The target is a limonene-1,2-epoxide hydrolase domain-containing protein from Mycobacteriaceae.

Target sequence: MTAEEIVRAEIAAWGSNDVDEVMSHFAEDATFDIGPDWPKLSGRDAIHEMMKAFFAGGKCVDLEIRHLAVDGEVVLMERRDHWVVDGKQMSWPVMGAYEVRDEKITAWREYFYPPKE

Starting minibinder: DDDDEDELVALYAPRLRIIVAIIALLAPPADDDDEDDEEDEEYLEDVLANIFKYTLKEAKAIEKKIRKLVKKYKRKAKKQ

In silico complex, binder last:
């Protein structure tokens, strides 16, 4: 599978609300990074704990890919995440970057707007 | 109506940051004998268990405290 196919499969898996299905696309040494001011999560187990926390808080409807670009084994995307939280439908934009090696995601970075003050 | 949606959307980033930081801080510690570490771990576990119950204002305050803990344990690990 290409890097794009791997990342599209991971993104599509969120709609299942099956944490193990989502995590099946991540390498054991995968990292998650949200910028230099916050710790990087290292390892699939750490990312798995984060994923469990997210799915405990709501139901994912869909991660809507708006635009996607591929640069070798790097996948860049603009997406909108659609959720139901406390019975209310909501969505927010995210820019993501993914690095793929050996048909697994090895690095996952996210960029998002700051919250309102 | 619109105000409620704005607050829920605004909670995404602080919740994510808090979750990420807590998971990183609860990773296997180098020093299990420190009583301060145990109190911090109980706090972090409690915050994580309740992460979806906080208002935006509360989440921003928690985010601030969590950043101080991140800096505290970064320094402590470096000294060890």

All structures and changes in binding described here are computed, not measured.

The binder's Arg17, in helix 1, rests against the target's Ile34 and Trp38. Is the R17Y variant predicted to strengthen or weaken binding? It is predicted to weaken it. Tyrosine keeps both partners and adds target Phe112, but the binder shifts, and its Tyr12 loses target Val94 and a hydrogen bond to Glu110. The rigid ring may fit only at its neighbors' expense.

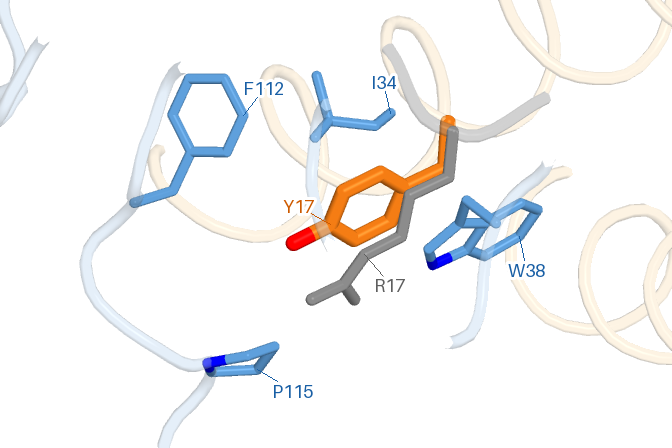
R17Y, with the old side chain gray, the new one orange, and target Ile34, Trp38, Phe112 and Pro115 blue. Only one of the repeated predictions is pictured each time, with dashes for its possible hydrogen bonds; the text goes by what most predictions agree on, which may be fewer bonds.

In helix 3, the binder's Glu63 lies against target Trp38. What does E63Y do to predicted binding? It impairs it severely. The binder can no longer be placed reliably, so no contacts explain the loss.

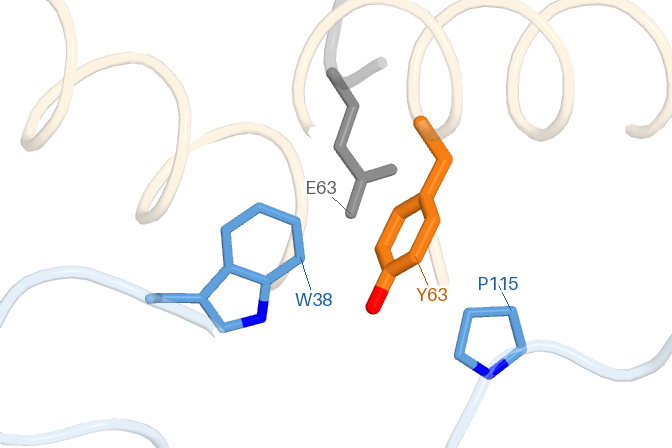
E63Y with target Trp38 and Pro115.

The binder's Phe52, in helix 2, covers target Ala53 and Gly57. Suppose F52L were present: would the predicted binder be poorer? Yes, poorer. Leucine only grazes target Ala56 and Gly57, and the binder moves, drawing its Tyr12 away from target Val94 and Phe112. That displacement may contribute to the loss.

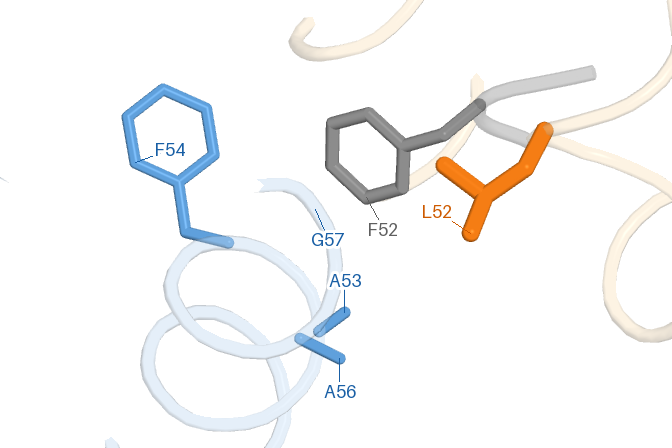
F52L with target Ala53, Phe54, Ala56 and Gly57.

Leu16 of the binder's helix 1 sits among target Phe32, Ile34, Phe54 and Phe112. Should L16F strengthen or weaken predicted binding? It weakens it. Phenylalanine meets the same hydrophobic residues, while binder Tyr12 loses target Val94 and Glu110. The extra bulk probably disturbs the fit nearby.

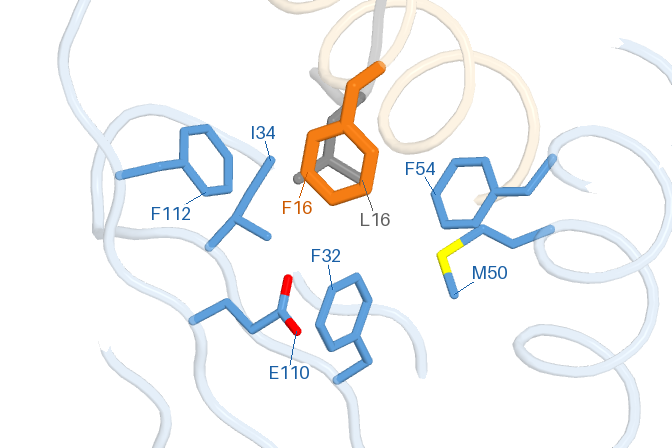
L16F with target Phe32, Ile34, Phe54 and Phe112.

The binder's Pro14 touches target Pro115, and its Ile23 meets Leu41, Ala46, Glu49 and Met50; binder Phe52 and Glu63 sit as before. How does P14T+I23V+F52N+E63Y affect predicted binding? It enhances it greatly, and this becomes the running best. Thr14 and Val23 keep their predecessors' partners, Asn52 retains target Gly57, and Tyr63 touches target Trp38 and Pro115. Binder Glu5 gains target Met90 and a hydrogen bond to the Ser91 backbone, while binder Tyr12 now nestles among target Phe54, Trp83, Val85, Met90 and Trp92, hydrogen-bonding to Trp83. Removing a proline may relax helix 1, but no replacement can be credited individually. E63Y, harmful alone, evidently depends on its context.

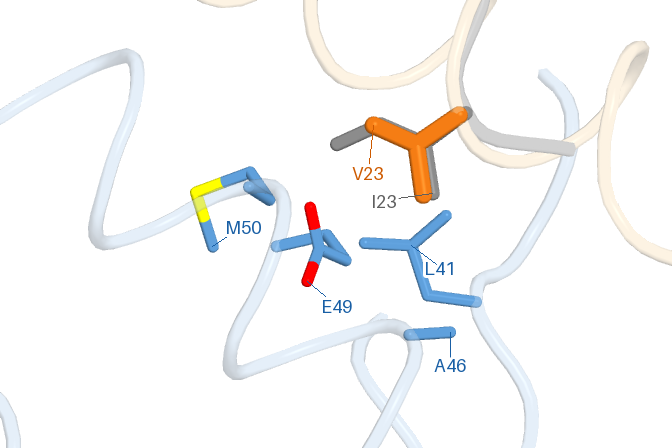
I23V with target Leu41, Ala46, Glu49 and Met50.

In the running best, Leu8 contacts target Val85, Lys88 and Met90, Val9 contacts Met90 and Trp92, Leu16 contacts Phe54 and Phe112, and Lys60 brushes Lys116 and Glu117. With L8I+V9F+L16F+K60G, would the modelled binder be poorer? Yes, it would. Ile8 and Phe9 keep those partners and Phe16 adds target Phe32 and Ile34, but Gly60 has no lasting contact and binder Glu5 lets go of target Met90 and Ser91. The larger rings may unseat the start of helix 1.

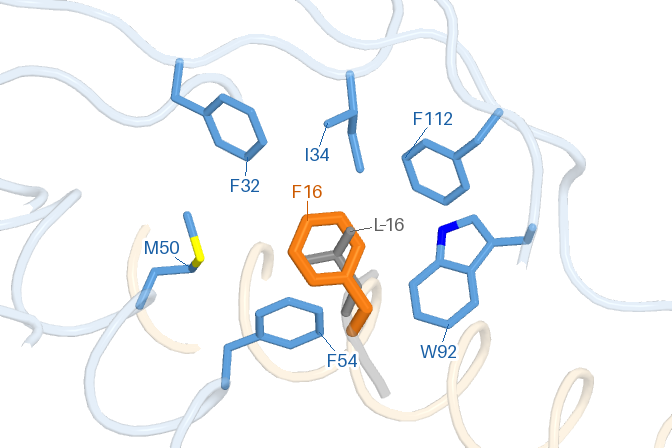
L16F with target Phe32, Ile34, Phe54 and Phe112.

The binder's Tyr12 and Leu16 share target Phe54, its Arg17 touches Ile34, Trp38 and Pro115, and its Asn52 touches Gly57. Is Y12R+L16K+R17Y+N52A predicted to strengthen or weaken binding? Neither; it stays about the same, and the running best stands. Arg12 keeps tyrosine's neighbors and hydrogen-bonds to the target backbone at Phe54 and Gly57. Lys16 forms a salt bridge with target Glu110, Tyr17 spreads over target Phe112 through Pro115, and Ala52 makes only faint contact. The new polar bonds may just repay the cost of burying charges.

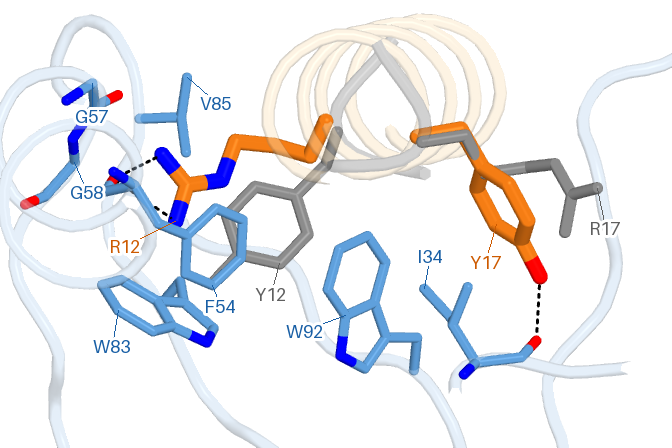
Y12R+R17Y with target Ile34, Phe54, Gly57, Trp83, Val85 and Trp92.

The binder's Arg15, in helix 1, only skims target Gly57, Val85 and Asp86. What does R15Q do to computed binding? It impairs it sharply, leaving no dependable binding arrangement. Such light contacts hardly explain this, though the lost positive charge near target Asp86 may matter.

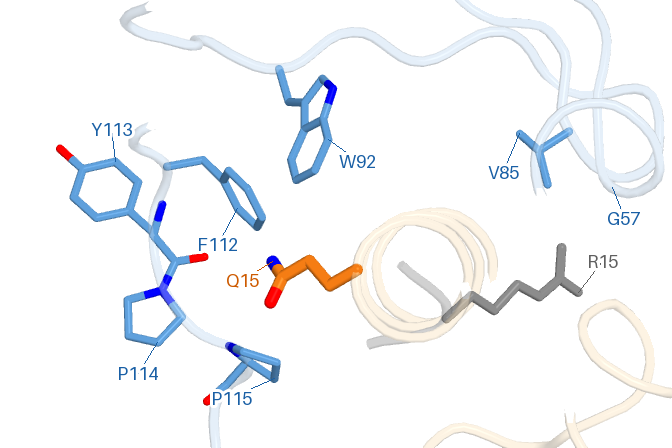
R15Q laid onto the earlier design's pose, with target Gly57, Val85 and Trp92.

Near the start of helix 1, binder Asp4 forms a salt bridge with target Lys88. Suppose D4Q were present: would the predicted binder be poorer? No, about as good as before, and the replacement is not kept. Glutamine still touches target Lys88 without pairing charges, suggesting that this peripheral salt bridge contributes little.

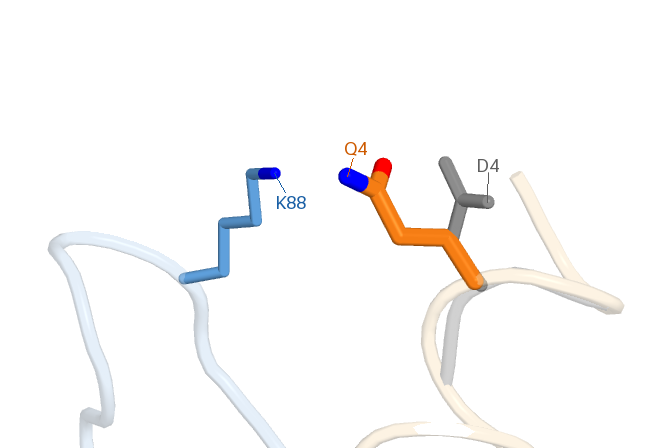
D4Q with target Lys88.

The binder's Arg17 and Arg67 both touch target Trp38, its Ile19 meets Met50, Ala53 and Phe54, and its Ala24 meets Pro39. Is R17Q+I19Y+A24L+R67Q predicted to strengthen or weaken binding? It is predicted to weaken it greatly, and the binder's placement becomes uncertain. Larger side chains at 19 and 24 could crowd the target, but the cause cannot be isolated.

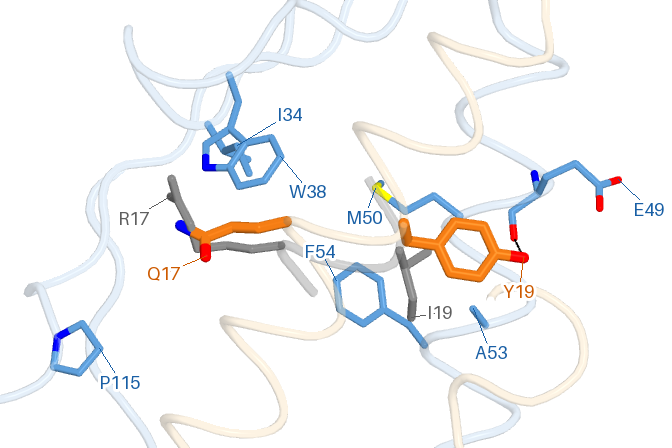
I19Y+R17Q with target Ile34, Trp38, Met50, Ala53 and Phe54.

Binder Arg15 lies loosely beside target Gly57, Val85 and Asp86. How does R15H affect predicted binding? It impairs it severely, with no trustworthy placement emerging. Histidine, like glutamine, is shorter than arginine and mostly uncharged, so reach or charge may matter more than the sparse contacts suggest.

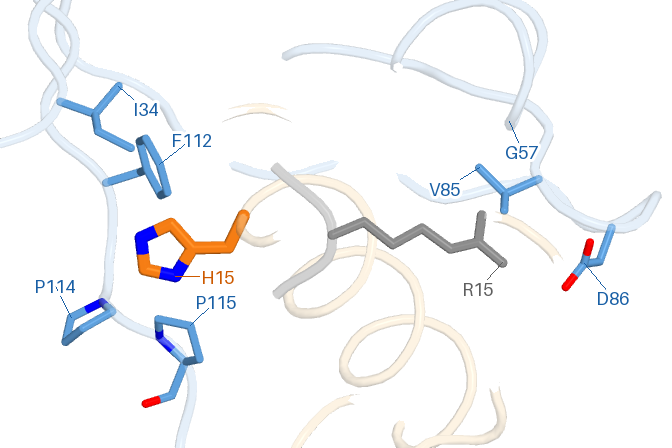
R15H laid onto the earlier design's pose, with target Gly57, Val85 and Asp86.

The binder's Glu5 holds target Met90 and Ser91, its Tyr12 fills the pocket by Trp83, its Arg17 hydrogen-bonds through its backbone to Trp38, and its Ala24 touches Pro39. Would E5V+Y12E+R17F+A24S make a poorer binder in the prediction? Yes, a much poorer one. Val5 disengages and Glu12 retains only target Val85 and Trp92. Phe17 gains neighbors but loses the hydrogen bond, while Ser24 stays on target Pro39. A short acid in a hydrophobic pocket is a plausible culprit, though untested alone.

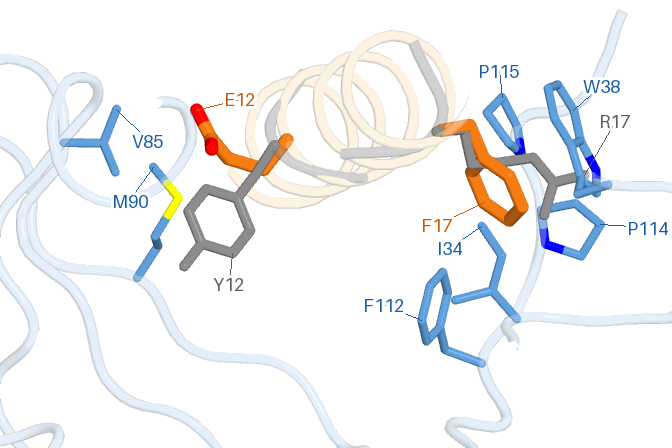
Y12E+R17F with target Ile34, Trp38, Val85, Met90 and Phe112.

The binder's Val9 lies against target Met90 and Trp92, Leu11 brushes Asp86, Ile19 meets Met50, Ala53 and Phe54, and Arg67 touches Trp38. Should V9A+L11F+I19L+R67Q strengthen or weaken predicted binding? It weakens it greatly. Ala9 and Phe11 scarcely reach the target, Leu19 loses target Met50, and Gln67 keeps target Trp38. Binder Glu5 also loses its hold. Thinner hydrophobic contact along helix 1 probably outweighs a salt bridge gained between binder Asp6 and target Lys116.

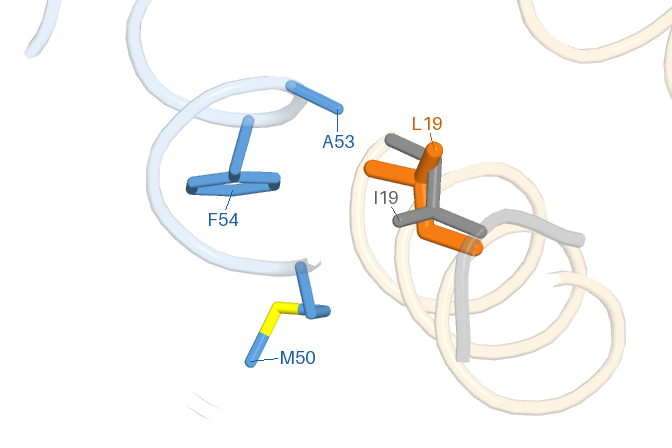
I19L with target Met50, Ala53 and Phe54.

Binder Tyr12 sits among target Phe54, Trp83, Val85, Met90 and Trp92, with a hydrogen bond to Trp83. What does Y12M do to predicted binding? It enhances it, giving a new running best. Methionine keeps all these neighbors without the hydrogen bond. Binder Ala13 and Arg17 gain target Phe112, and binder Leu16 gains target Met50. A flexible, nonpolar side chain probably fills the pocket while letting the helix settle closer.

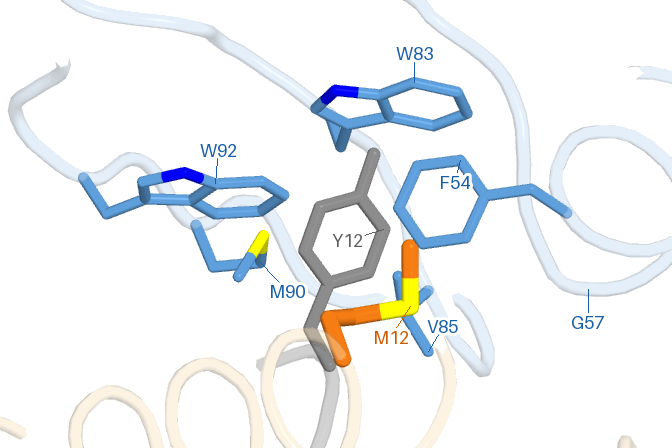
Y12M with target Phe54, Trp83, Val85, Met90 and Trp92.

Binder Met12 now occupies that pocket, its Arg17 touches target Ile34, Trp38 and Phe112, its Val20 meets Phe32, Ile34, Trp38 and Leu41, and its Arg67 touches Trp38. Suppose M12H+R17Q+V20L+R67H were present: would the modelled binder be poorer? Yes, poorer. His12 hydrogen-bonds to target Trp83 and His67 to the Asp37 backbone, but Gln17 loses target Ile34 and the backbone bond to Trp38. Leu20, His67 and the binder's Ile66 all lack contact with that tryptophan. The new polar bonds apparently cannot compensate for uncovering it.

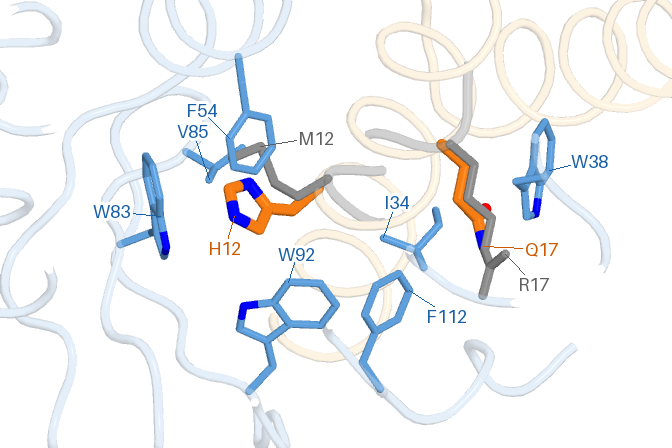
M12H+R17Q with target Ile34, Trp38, Phe54, Trp83 and Trp92.

The binder's Met12 reaches target Trp83, Leu16 contacts Met50, Phe54 and Phe112, Tyr63 leans on Trp38, and Lys74 grazes Asp37. Is M12I+L16F+Y63I+K74D predicted to strengthen or weaken binding? It is predicted to weaken it. Ile12 falls short of target Trp83 and Asp74 has no stable partner, although Ile63 keeps target Trp38 and Phe16 adds Phe32 and Ile34. Binder Asp4 and Glu5 lose their contacts, again suggesting that bulk at 16 may dislodge the start of the helix.

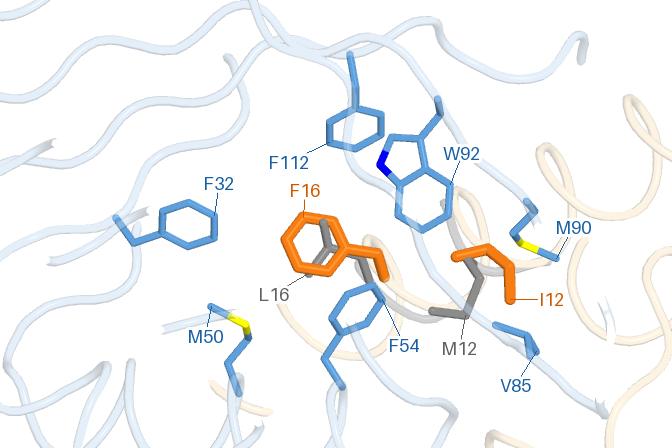
M12I+L16F with target Phe32, Met50, Phe54, Val85, Met90 and Trp92.

The binder's Leu8 and Met12 share target Val85 and Met90, its Thr14 skims Pro115, and its Lys60 hydrogen-bonds to the Lys116 backbone. How does L8F+M12A+T14N+K60Y affect computed binding? It impairs it greatly. Phe8 keeps only target Met90 and Ala12 only Trp92. Asn14 remains marginal, and Tyr60 hydrogen-bonds to target Glu117. Emptying the pocket at position 12 is a likely cause, though the replacements are not separated.

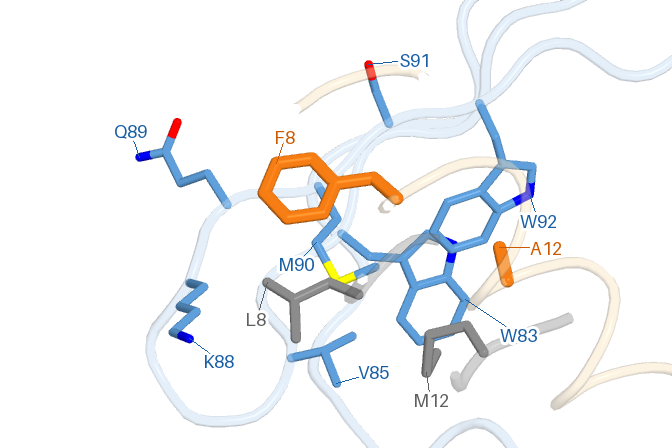
M12A+L8F with target Trp83, Val85, Lys88, Met90 and Trp92.

The best design overall carries Y12M+P14T+I23V+F52N+E63Y. It is predicted to bind far better than the start, with a confidently modelled interface.

Final sequence: DDDDEDELVALMATRLRIIVAIVALLAPPADDDDEDDEEDEEYLEDVLANINKYTLKEAKAIYKKIRKLVKKYKRKAKKQ

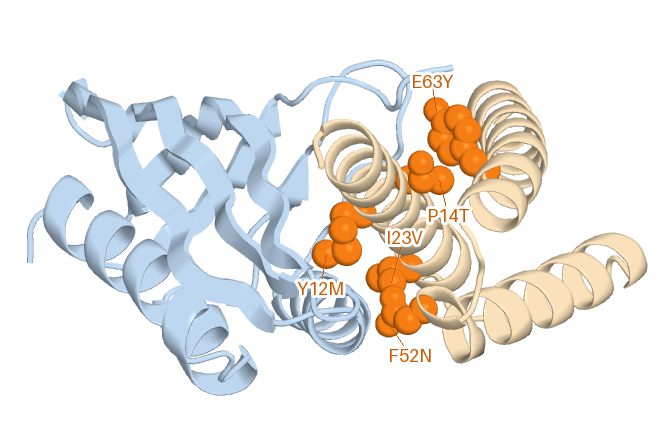
The final complex, with the target pale blue, the binder pale orange and side chains that differ from the start as orange spheres.

The predictions favor a binder whose first helix presents a closely fitted hydrophobic face. Position 12 does best with long, flexible methionine among target Phe54, Trp83, Val85, Met90 and Trp92. Binder Leu8 and Val9 flank that pocket, and Leu16, Ile19, Val20 and Val23 extend the aliphatic strip past target Phe112, Met50 and Leu41. Target Trp38 is covered by binder Arg17 and by Tyr63, Ile66, Arg67 and Val70 of helix 3. The predictions also favor keeping binder Arg15, and Glu5 with its hydrogen bond to target Ser91, whereas the charge at position 4 seems dispensable.

They disfavor phenylalanine at binder position 16, glutamine or histidine at 15 and, on evidence from combined replacements only, alanine or glutamate at 12. Extra hydrogen bonds or larger rings are not enough to improve predicted binding when they come with a poorer fit elsewhere along the helix.